User: A phenylalanine on a loop of Hemolysin A from Mycoplasmatota has several side chains of a 69-residue minibinder gathered around it. How does this interface fit together?

Target: MKKTLKELIKQKYNLDDKTIDSLAMQGKIFVNNEKIFLSSFKFKEDCKIEINDKKNKYVSRGAYKLKKAIEEFNIQPEDKICLDIGSSTGGFVQVLLEYKAKKVYALDSGTNQLDFSLRQNKNVFVYEKTNLKNITSEMFKEKIDLITCDVSFISLKNVFEICNRSFENGVKIMALIKPQFEASSKFVEPGGYVKEEHHEYIKNKIIRFANDNNFYLIKQIIKSPILGDKSKNIEYLSFFEKKEMRKNER

Starting binder: MSEVEKRVVEVYNSIDVDELLDSVEIDNFKNALFQIVAKQIYKDFPETSYEVLDDIIEEVLNELLLEGF

Folding the sequences together gives this model.
Amino acid sequence: MKKTLKELIKQKYNLDDKTIDSLAMQGKIFVNNEKIFLSSFKFKEDCKIEINDKKNKYVSRGAYKLKKAIEEFNIQPEDKICLDIGSSTGGFVQVLLEYKAKKVYALDSGTNQLDFSLRQNKNVFVYEKTNLKNITSEMFKEKIDLITCDVSFISLKNVFEICNRSFENGVKIMALIKPQFEASSKFVEPGGYVKEEHHEYIKNKIIRFANDNNFYLIKQIIKSPILGDKSKNIEYLSFFEKKEMRKNER
Amino acid sequence: MSEVEKRVVEVYNSIDVDELLDSVEIDNFKNALFQIVAKQIYKDFPETSYEVLDDIIEEVLNELLLEGF
């Protein structure tokens, strides 16, 4: 019995109709080693389908940032309650699910950006049109174990402040440090580039913001595997834990 | 709120932020916004040092961006 290529891909891949049509038109879908440009063509169910674009394994290339952080920092999302701040299309959400997180809260100030397949996942709970500033602990049915954060424009200072007042001791944050959004404007060159010579100061500043809000570095900060898209900035992965600082400890 | 801080907010509110986002690369947006605001603030407060004004502009813009994003 023959089915359309679109139907066969949906049985095997978590892709929507528009994405399938786009991949076919780009010549990235192969059936029995032949390039197929029309997803409406019919094939036997036992045909060999290959999608030749490893860049589309995840809904976002940003997923590889969290994947490296999980490996290098030995993060354990399995059976954890996670909050992803700035989810966008859901690259981090997808990785957390891959690593068997029990539940993922996906927070975004925008609307309808989270990929449809992730939005329909029973373990994903979406807070759209929700400004980070306005979150409260009552929005989450469970204690949050792990926070992931890849935000644009706003400073991690604000992220640490809000998370400190909203979540209990022991919560951990994996956060992107993006020099183009943390540096003083005098150090930001055309296109958003920040010379690497300023990056140590920026990383130390972020550590101070964290410490002022009871978050302490767990592992040494490492380079992200992905540069800033147009700016080419080196970005960094960081991992902190909330602890109550004793007033007399220095 | 200081006079400079109030003026930064006024200038920011006069900017079409959505149009600016469409006209610049995402990694340059925050700096582009800073430069637009700073140009007006330097004119409005010519007797205050750029260092002091820049610090105020950056602090206020960080809070405004948090509210918008």

Advisor: That is target F153, met by binder L21, I26, F29, K30 and F69. The binder's third helix also reaches target Q180, F181 and S231, while its fourth runs past target N131, K133 and S185. Every structure and binding outcome here is a computed prediction, not a measurement. Each mutant is compared with the parent, the best design so far.

User: If we swap in F29->L, where helix 3 rests against target F153, does the binder hold on any differently?

Advisor: Yes, it is predicted to lose much of its hold. No reliable bound arrangement emerges, which suggests that leucine cannot replace the contact between two aromatic rings.

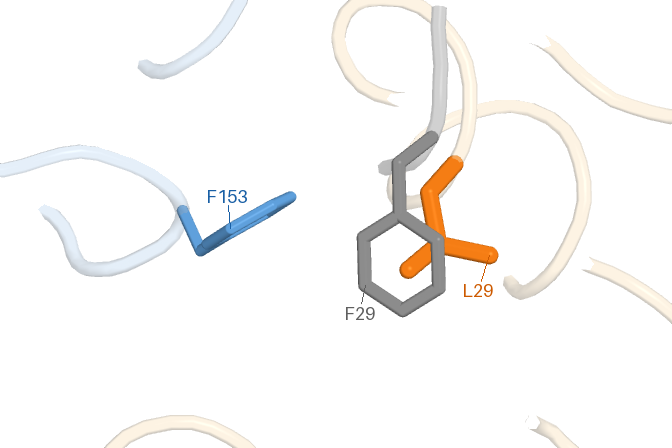
F29->L beside target F153, with the old side chain gray, the new one orange and target residues blue. The close-ups each come from a single predicted structure, whose polar contacts are dashed; the text follows the consensus of the predictions, so the two can differ.

User: Up, down or flat for N28->Q, L66->Y, G68->Q and F69->L together? N28 meets target G191 and G192, L66 lies against K133, I154, N158 and I162, G68 grazes N131, and F69 touches S109 and F153.

Advisor: Predicted binding goes far down. The mutant has no dependable placement, and the blame cannot be divided among the four mutations.

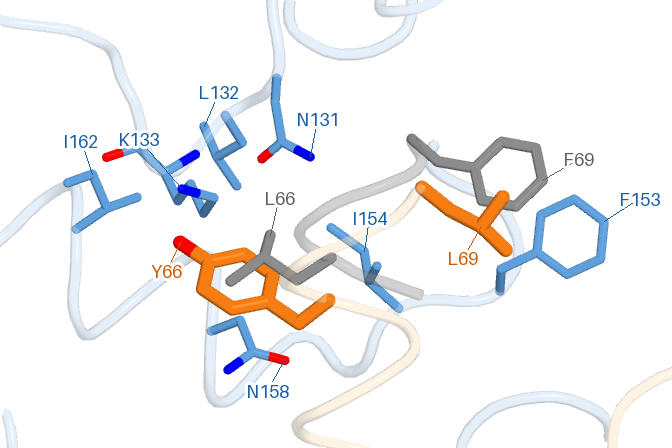
L66->Y and F69->L near target K133, F153, I154 and I162.

User: If we introduce I26->H and L66->F, should we expect improvement? I26 touches target F153, and L66 occupies the patch around target I154 and I162.

Advisor: Yes, a large improvement is expected, and this becomes the parent. H26 keeps target F153, adds F181 and hydrogen-bonds to S152. F66 retains leucine's contacts and also reaches target L132, while binder E58 gains a hydrogen bond to target S184. Both rings plausibly fill the site better, though neither can be credited separately.

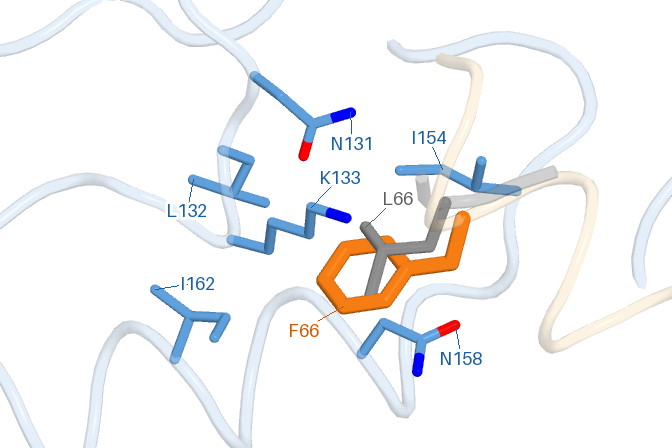
L66->F among target L132, K133, I154, N158 and I162.

User: L21, in helix 2, leans on target F153. Does L21->V change the hold?

Advisor: Not really; the prediction is about the same, so the parent stays. The shorter valine makes no lasting target contact, suggesting that this one contributes little.

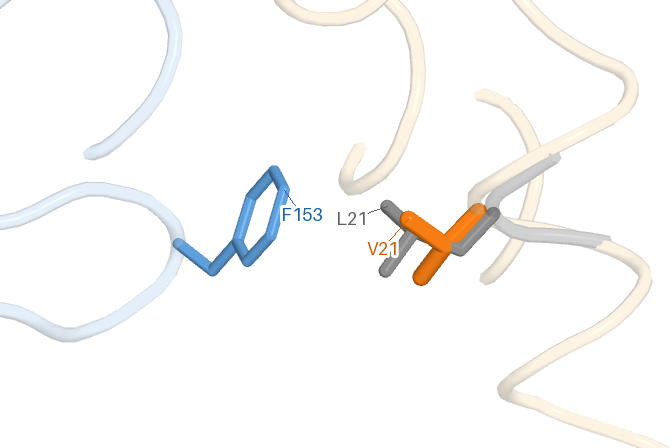
L21->V beside target F153.

User: Which way does binding go with F29->N and E58->D? F29 contacts target F153, and E58, in helix 4, hydrogen-bonds to target S184 and S185.

Advisor: Down, steeply, in the prediction. No convincing complex forms. Losing the F29 ring could be enough to explain that, so the effect of D58 is unclear.

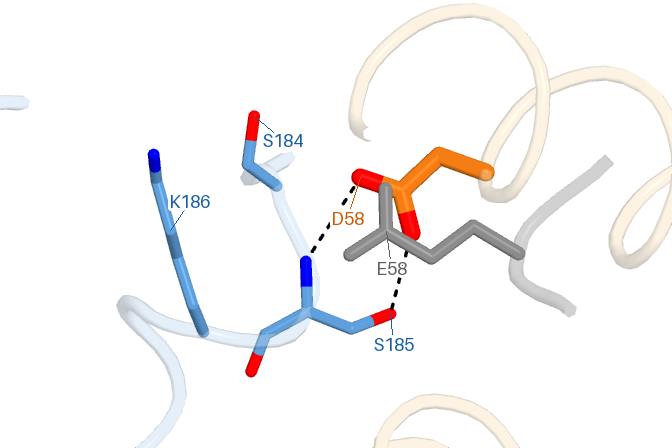
E58->D near target S184, S185 and K186.

User: Should we expect a gain from D27->S, K30->E, E63->D and F69->Y? D27 hydrogen-bonds to target Q180 and S231, and K30 to the F181 backbone. E63 skims target N158, and F69 rests on F153.

Advisor: No, expect a large decline. The binder's position becomes uncertain. Shortening D27 and reversing the charge of K30 may disrupt helix 3's polar contacts, but neither change is isolated.

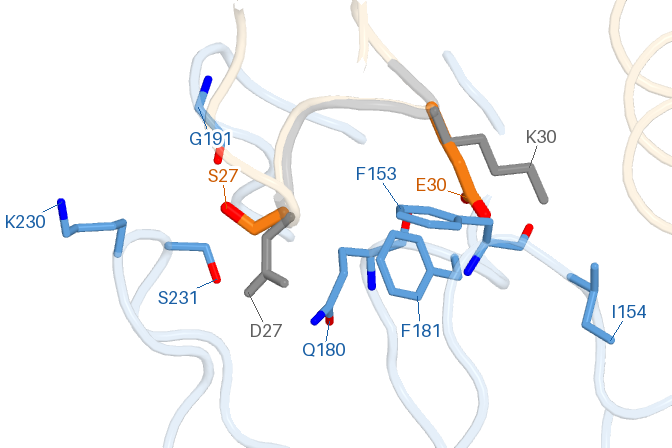
D27->S and K30->E, laid onto the parent's pose, near target Q180, F181 and S231.

User: Binder F29 and F69 both touch target F153. Does the binder hold differently with F29->I and F69->Y?

Advisor: Yes, its modelled hold is far weaker. There is no trustworthy pose to inspect. Ring loss at 29 is again a suspect, though the added hydroxyl at 69 may contribute.

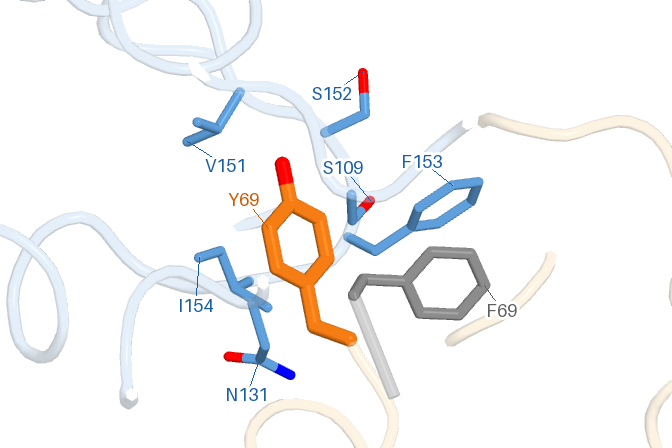
F69->Y near target S109, N131 and F153.

User: Up, down or flat for L21->W, E25->A, F29->Y and L65->S? L21 and F29 flank target F153, E25 forms a salt bridge with target K230, and L65 brushes F153 and I154.

Advisor: Far down, by prediction, with no settled binding mode. Crowding around target F153 and loss of the salt bridge are both possible causes. Keeping a ring at 29 does not protect this combination.

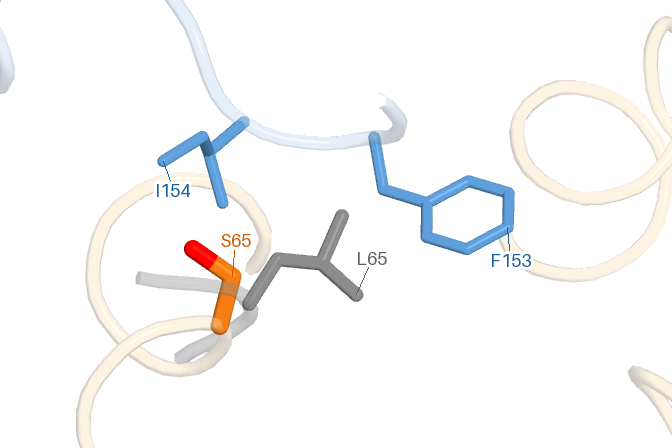
L65->S, laid onto the parent's pose, beside target F153 and I154.

User: G68, at the end of helix 4, only grazes target N131. Should G68->H improve the binder?

Advisor: Yes, improvement is expected, and H68 is carried forward. Histidine also makes only glancing contact with target N131, although binder E63 regains a hydrogen bond to target N158. The local contacts do not explain the gain; replacing a flexible glycine may steady the helix end.

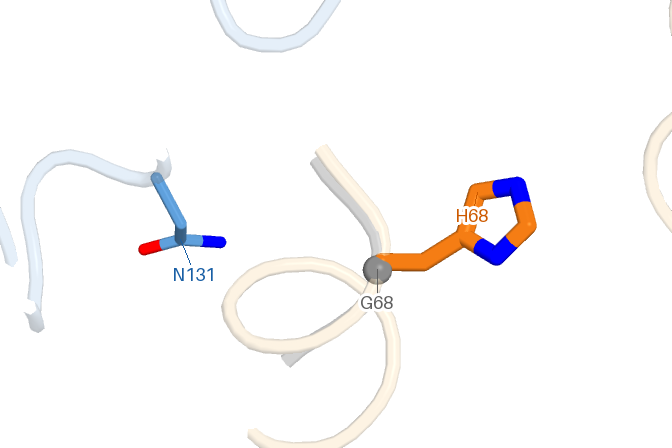
G68->H beside target N131.

User: On this new parent, does L21->V, trimming the leucine against target F153, alter the hold?

Advisor: Not really; predicted binding is much as before, and the parent keeps L21. Valine does reach target F153 this time, so either side chain seems adequate.

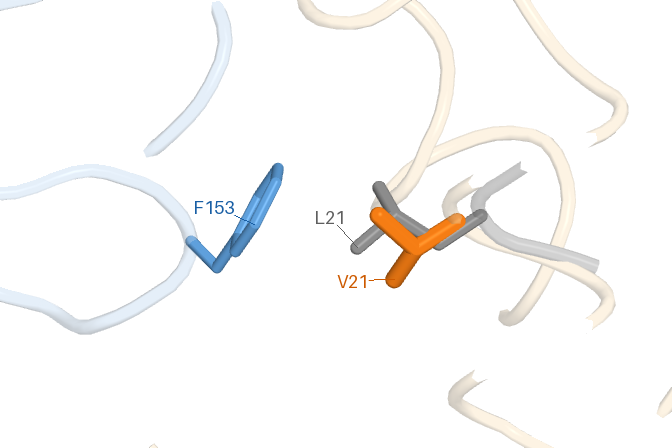
L21->V next to target F153.

User: H26 hydrogen-bonds to target S152 and sits against F153 and F181. Is H26->G up, down or flat?

Advisor: Down, by a large predicted margin. Glycine loses the hydrogen bond and scarcely reaches either ring. Binder N28 also loses its packing against target G192, and E63 its bond to target N158. Removing the side chain probably leaves a gap and may loosen helix 3.

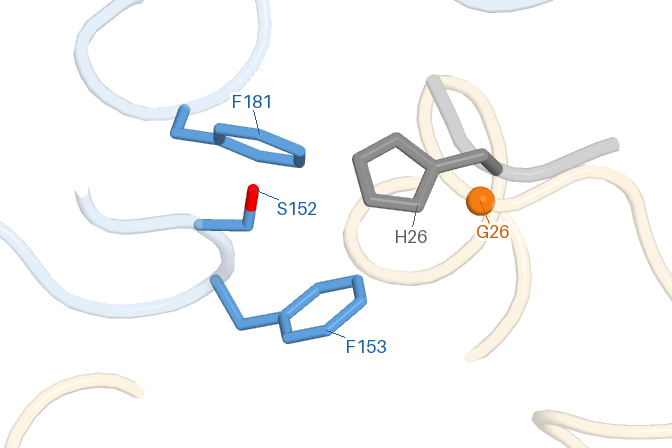
H26->G with target S152, F153 and F181.

User: Would E3->P, L21->V, Y50->N and E58->D improve things? E3 and Y50 have no stable target contact, L21 touches target F153, and E58 bonds to target S184 and S185.

Advisor: Yes, expect better binding, and all four enter the parent. P3 and N50 make no lasting target contact, and V21 meets target F153. D58 lies against target S185, hydrogen-bonding to its side chain and backbone, while binder E63 loses its bond to target N158. The shorter acid may suit that serine, but the contacts do not single out a cause.

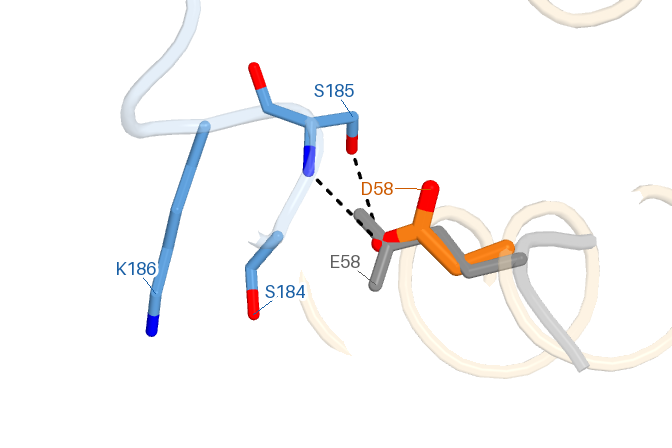
E58->D alongside target S184, S185 and K186.

User: D27 hydrogen-bonds to target Q180, S231 and the D229 backbone, close to the like charge of E235. Does D27->F change the hold?

Advisor: Yes, the binder is predicted to hold far less well. Phenylalanine lies against target G191, K230 and S231 but makes none of those bonds. Binder N28 loses its bond to target G192, and N31 trades packing against target V188 for a bond to its backbone. Aspartate's polar network apparently outweighs any nearby repulsion.

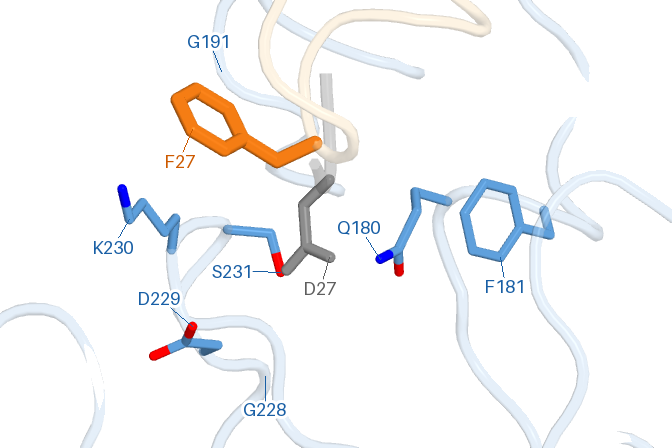
D27->F among target Q180, G191, D229, K230 and S231.

User: Up, down or flat for F29->I with E67->R? F29 meets target F153, while E67 forms a salt bridge with target K133 and bonds through its own backbone to N131.

Advisor: Sharply down, as computed. I29 still touches target F153, but binder V21 no longer does, and H26 loses target F181. R67 gives up the salt bridge and bonds through its backbone to target K133 instead of N131. Poorer packing and a positive charge beside lysine could both contribute.

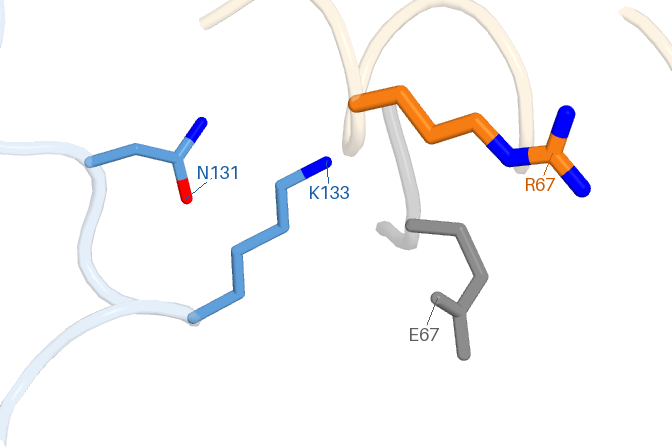
E67->R beside target N131 and K133.

User: Should the current parent benefit from F29->I and F69->Y, changing two rings that rest on target F153?

Advisor: No, a large decline is expected. Both new residues touch target F153, and the Y69 backbone bonds to N131 as well as S109, but binder H26 again loses target F181. That loss accompanies I29 in both mutants of this parent, hinting that the branched side chain shifts its neighbours.

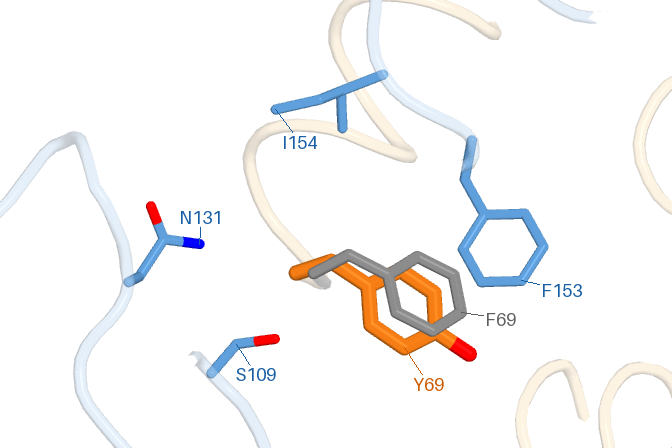
F69->Y with target S109, N131, F153 and I154.

User: K30 lies against target F181 and bonds to its backbone, and D54 hardly reaches target S185. Does the hold change with K30->E and D54->L?

Advisor: Yes, the predicted hold drops greatly, and no credible pose remains. Glutamate cannot donate lysine's hydrogen bond, which would fit both mutants carrying E30, although neither tests it alone.

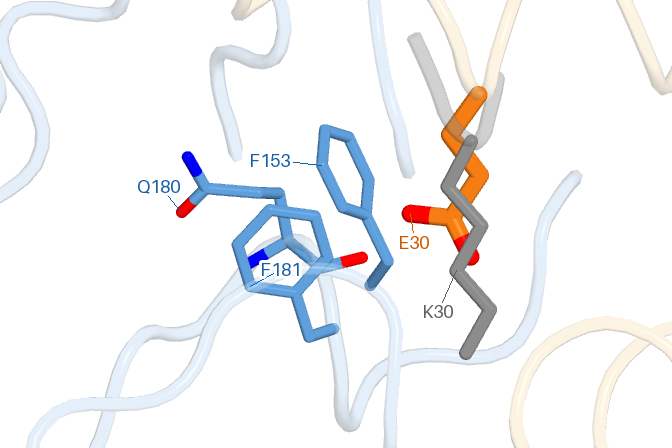
K30->E near target F153, Q180 and F181.

User: Which direction for H26->F, replacing the histidine that contacts target S152, F153 and F181?

Advisor: Down, in the prediction. Phenylalanine touches all three but cannot hydrogen-bond to target S152. Together with the glycine mutant, this suggests that the position rewards both a ring and a polar group.

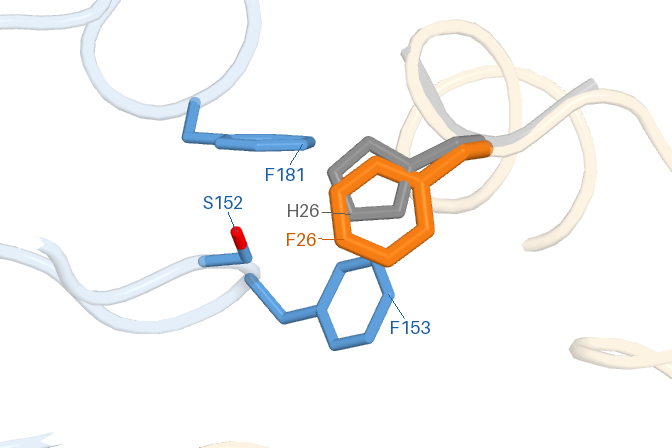
H26->F against target S152, F153 and F181.

User: Which design comes out best, and what does this target want from a binder?

Advisor: The best carries E3->P, L21->V, I26->H, Y50->N, E58->D, L66->F and G68->H. It is predicted to bind far better than the start, with a confidently modelled interface.

Final binder: MSPVEKRVVEVYNSIDVDELVDSVEHDNFKNALFQIVAKQIYKDFPETSNEVLDDIIDEVLNELLFEHF

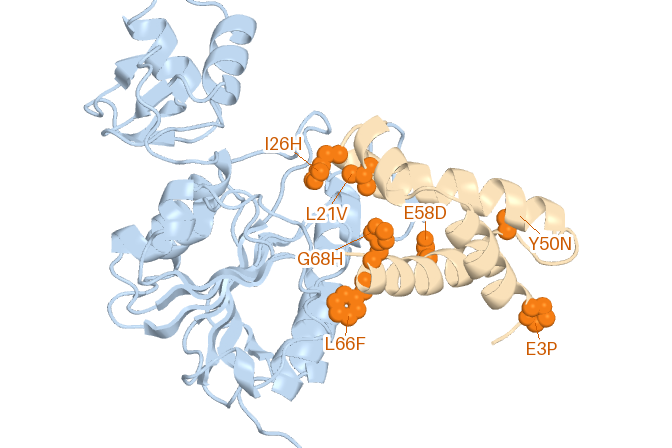
The final complex, with the target pale blue, the binder pale orange and side chains that differ from the start as orange spheres.

The predictions favor rings around target F153: phenylalanine at binder position 29, and histidine at 26, which also reaches target F181 and bonds to S152. Binder F69 joins this cluster, though it is never changed alone, and either leucine or valine serves at 21.

Around that core, they favor aspartate at binder 27 for target Q180, D229 and S231, and histidine over glycine at 68. With less certainty, since the evidence comes from combined mutations, they favor binder F66 in the largely hydrophobic patch at target L132, I154 and I162, binder K30 at the target F181 backbone, and binder acids at 25, 58 and 67 facing target K230, S185 and K133 respectively.

They disfavor removing the ring at 29, stripping position 26 of its bulk or its hydrogen bond, and replacing D27 with a large hydrophobic residue. Charge reversals at 30 and 67 also look best avoided.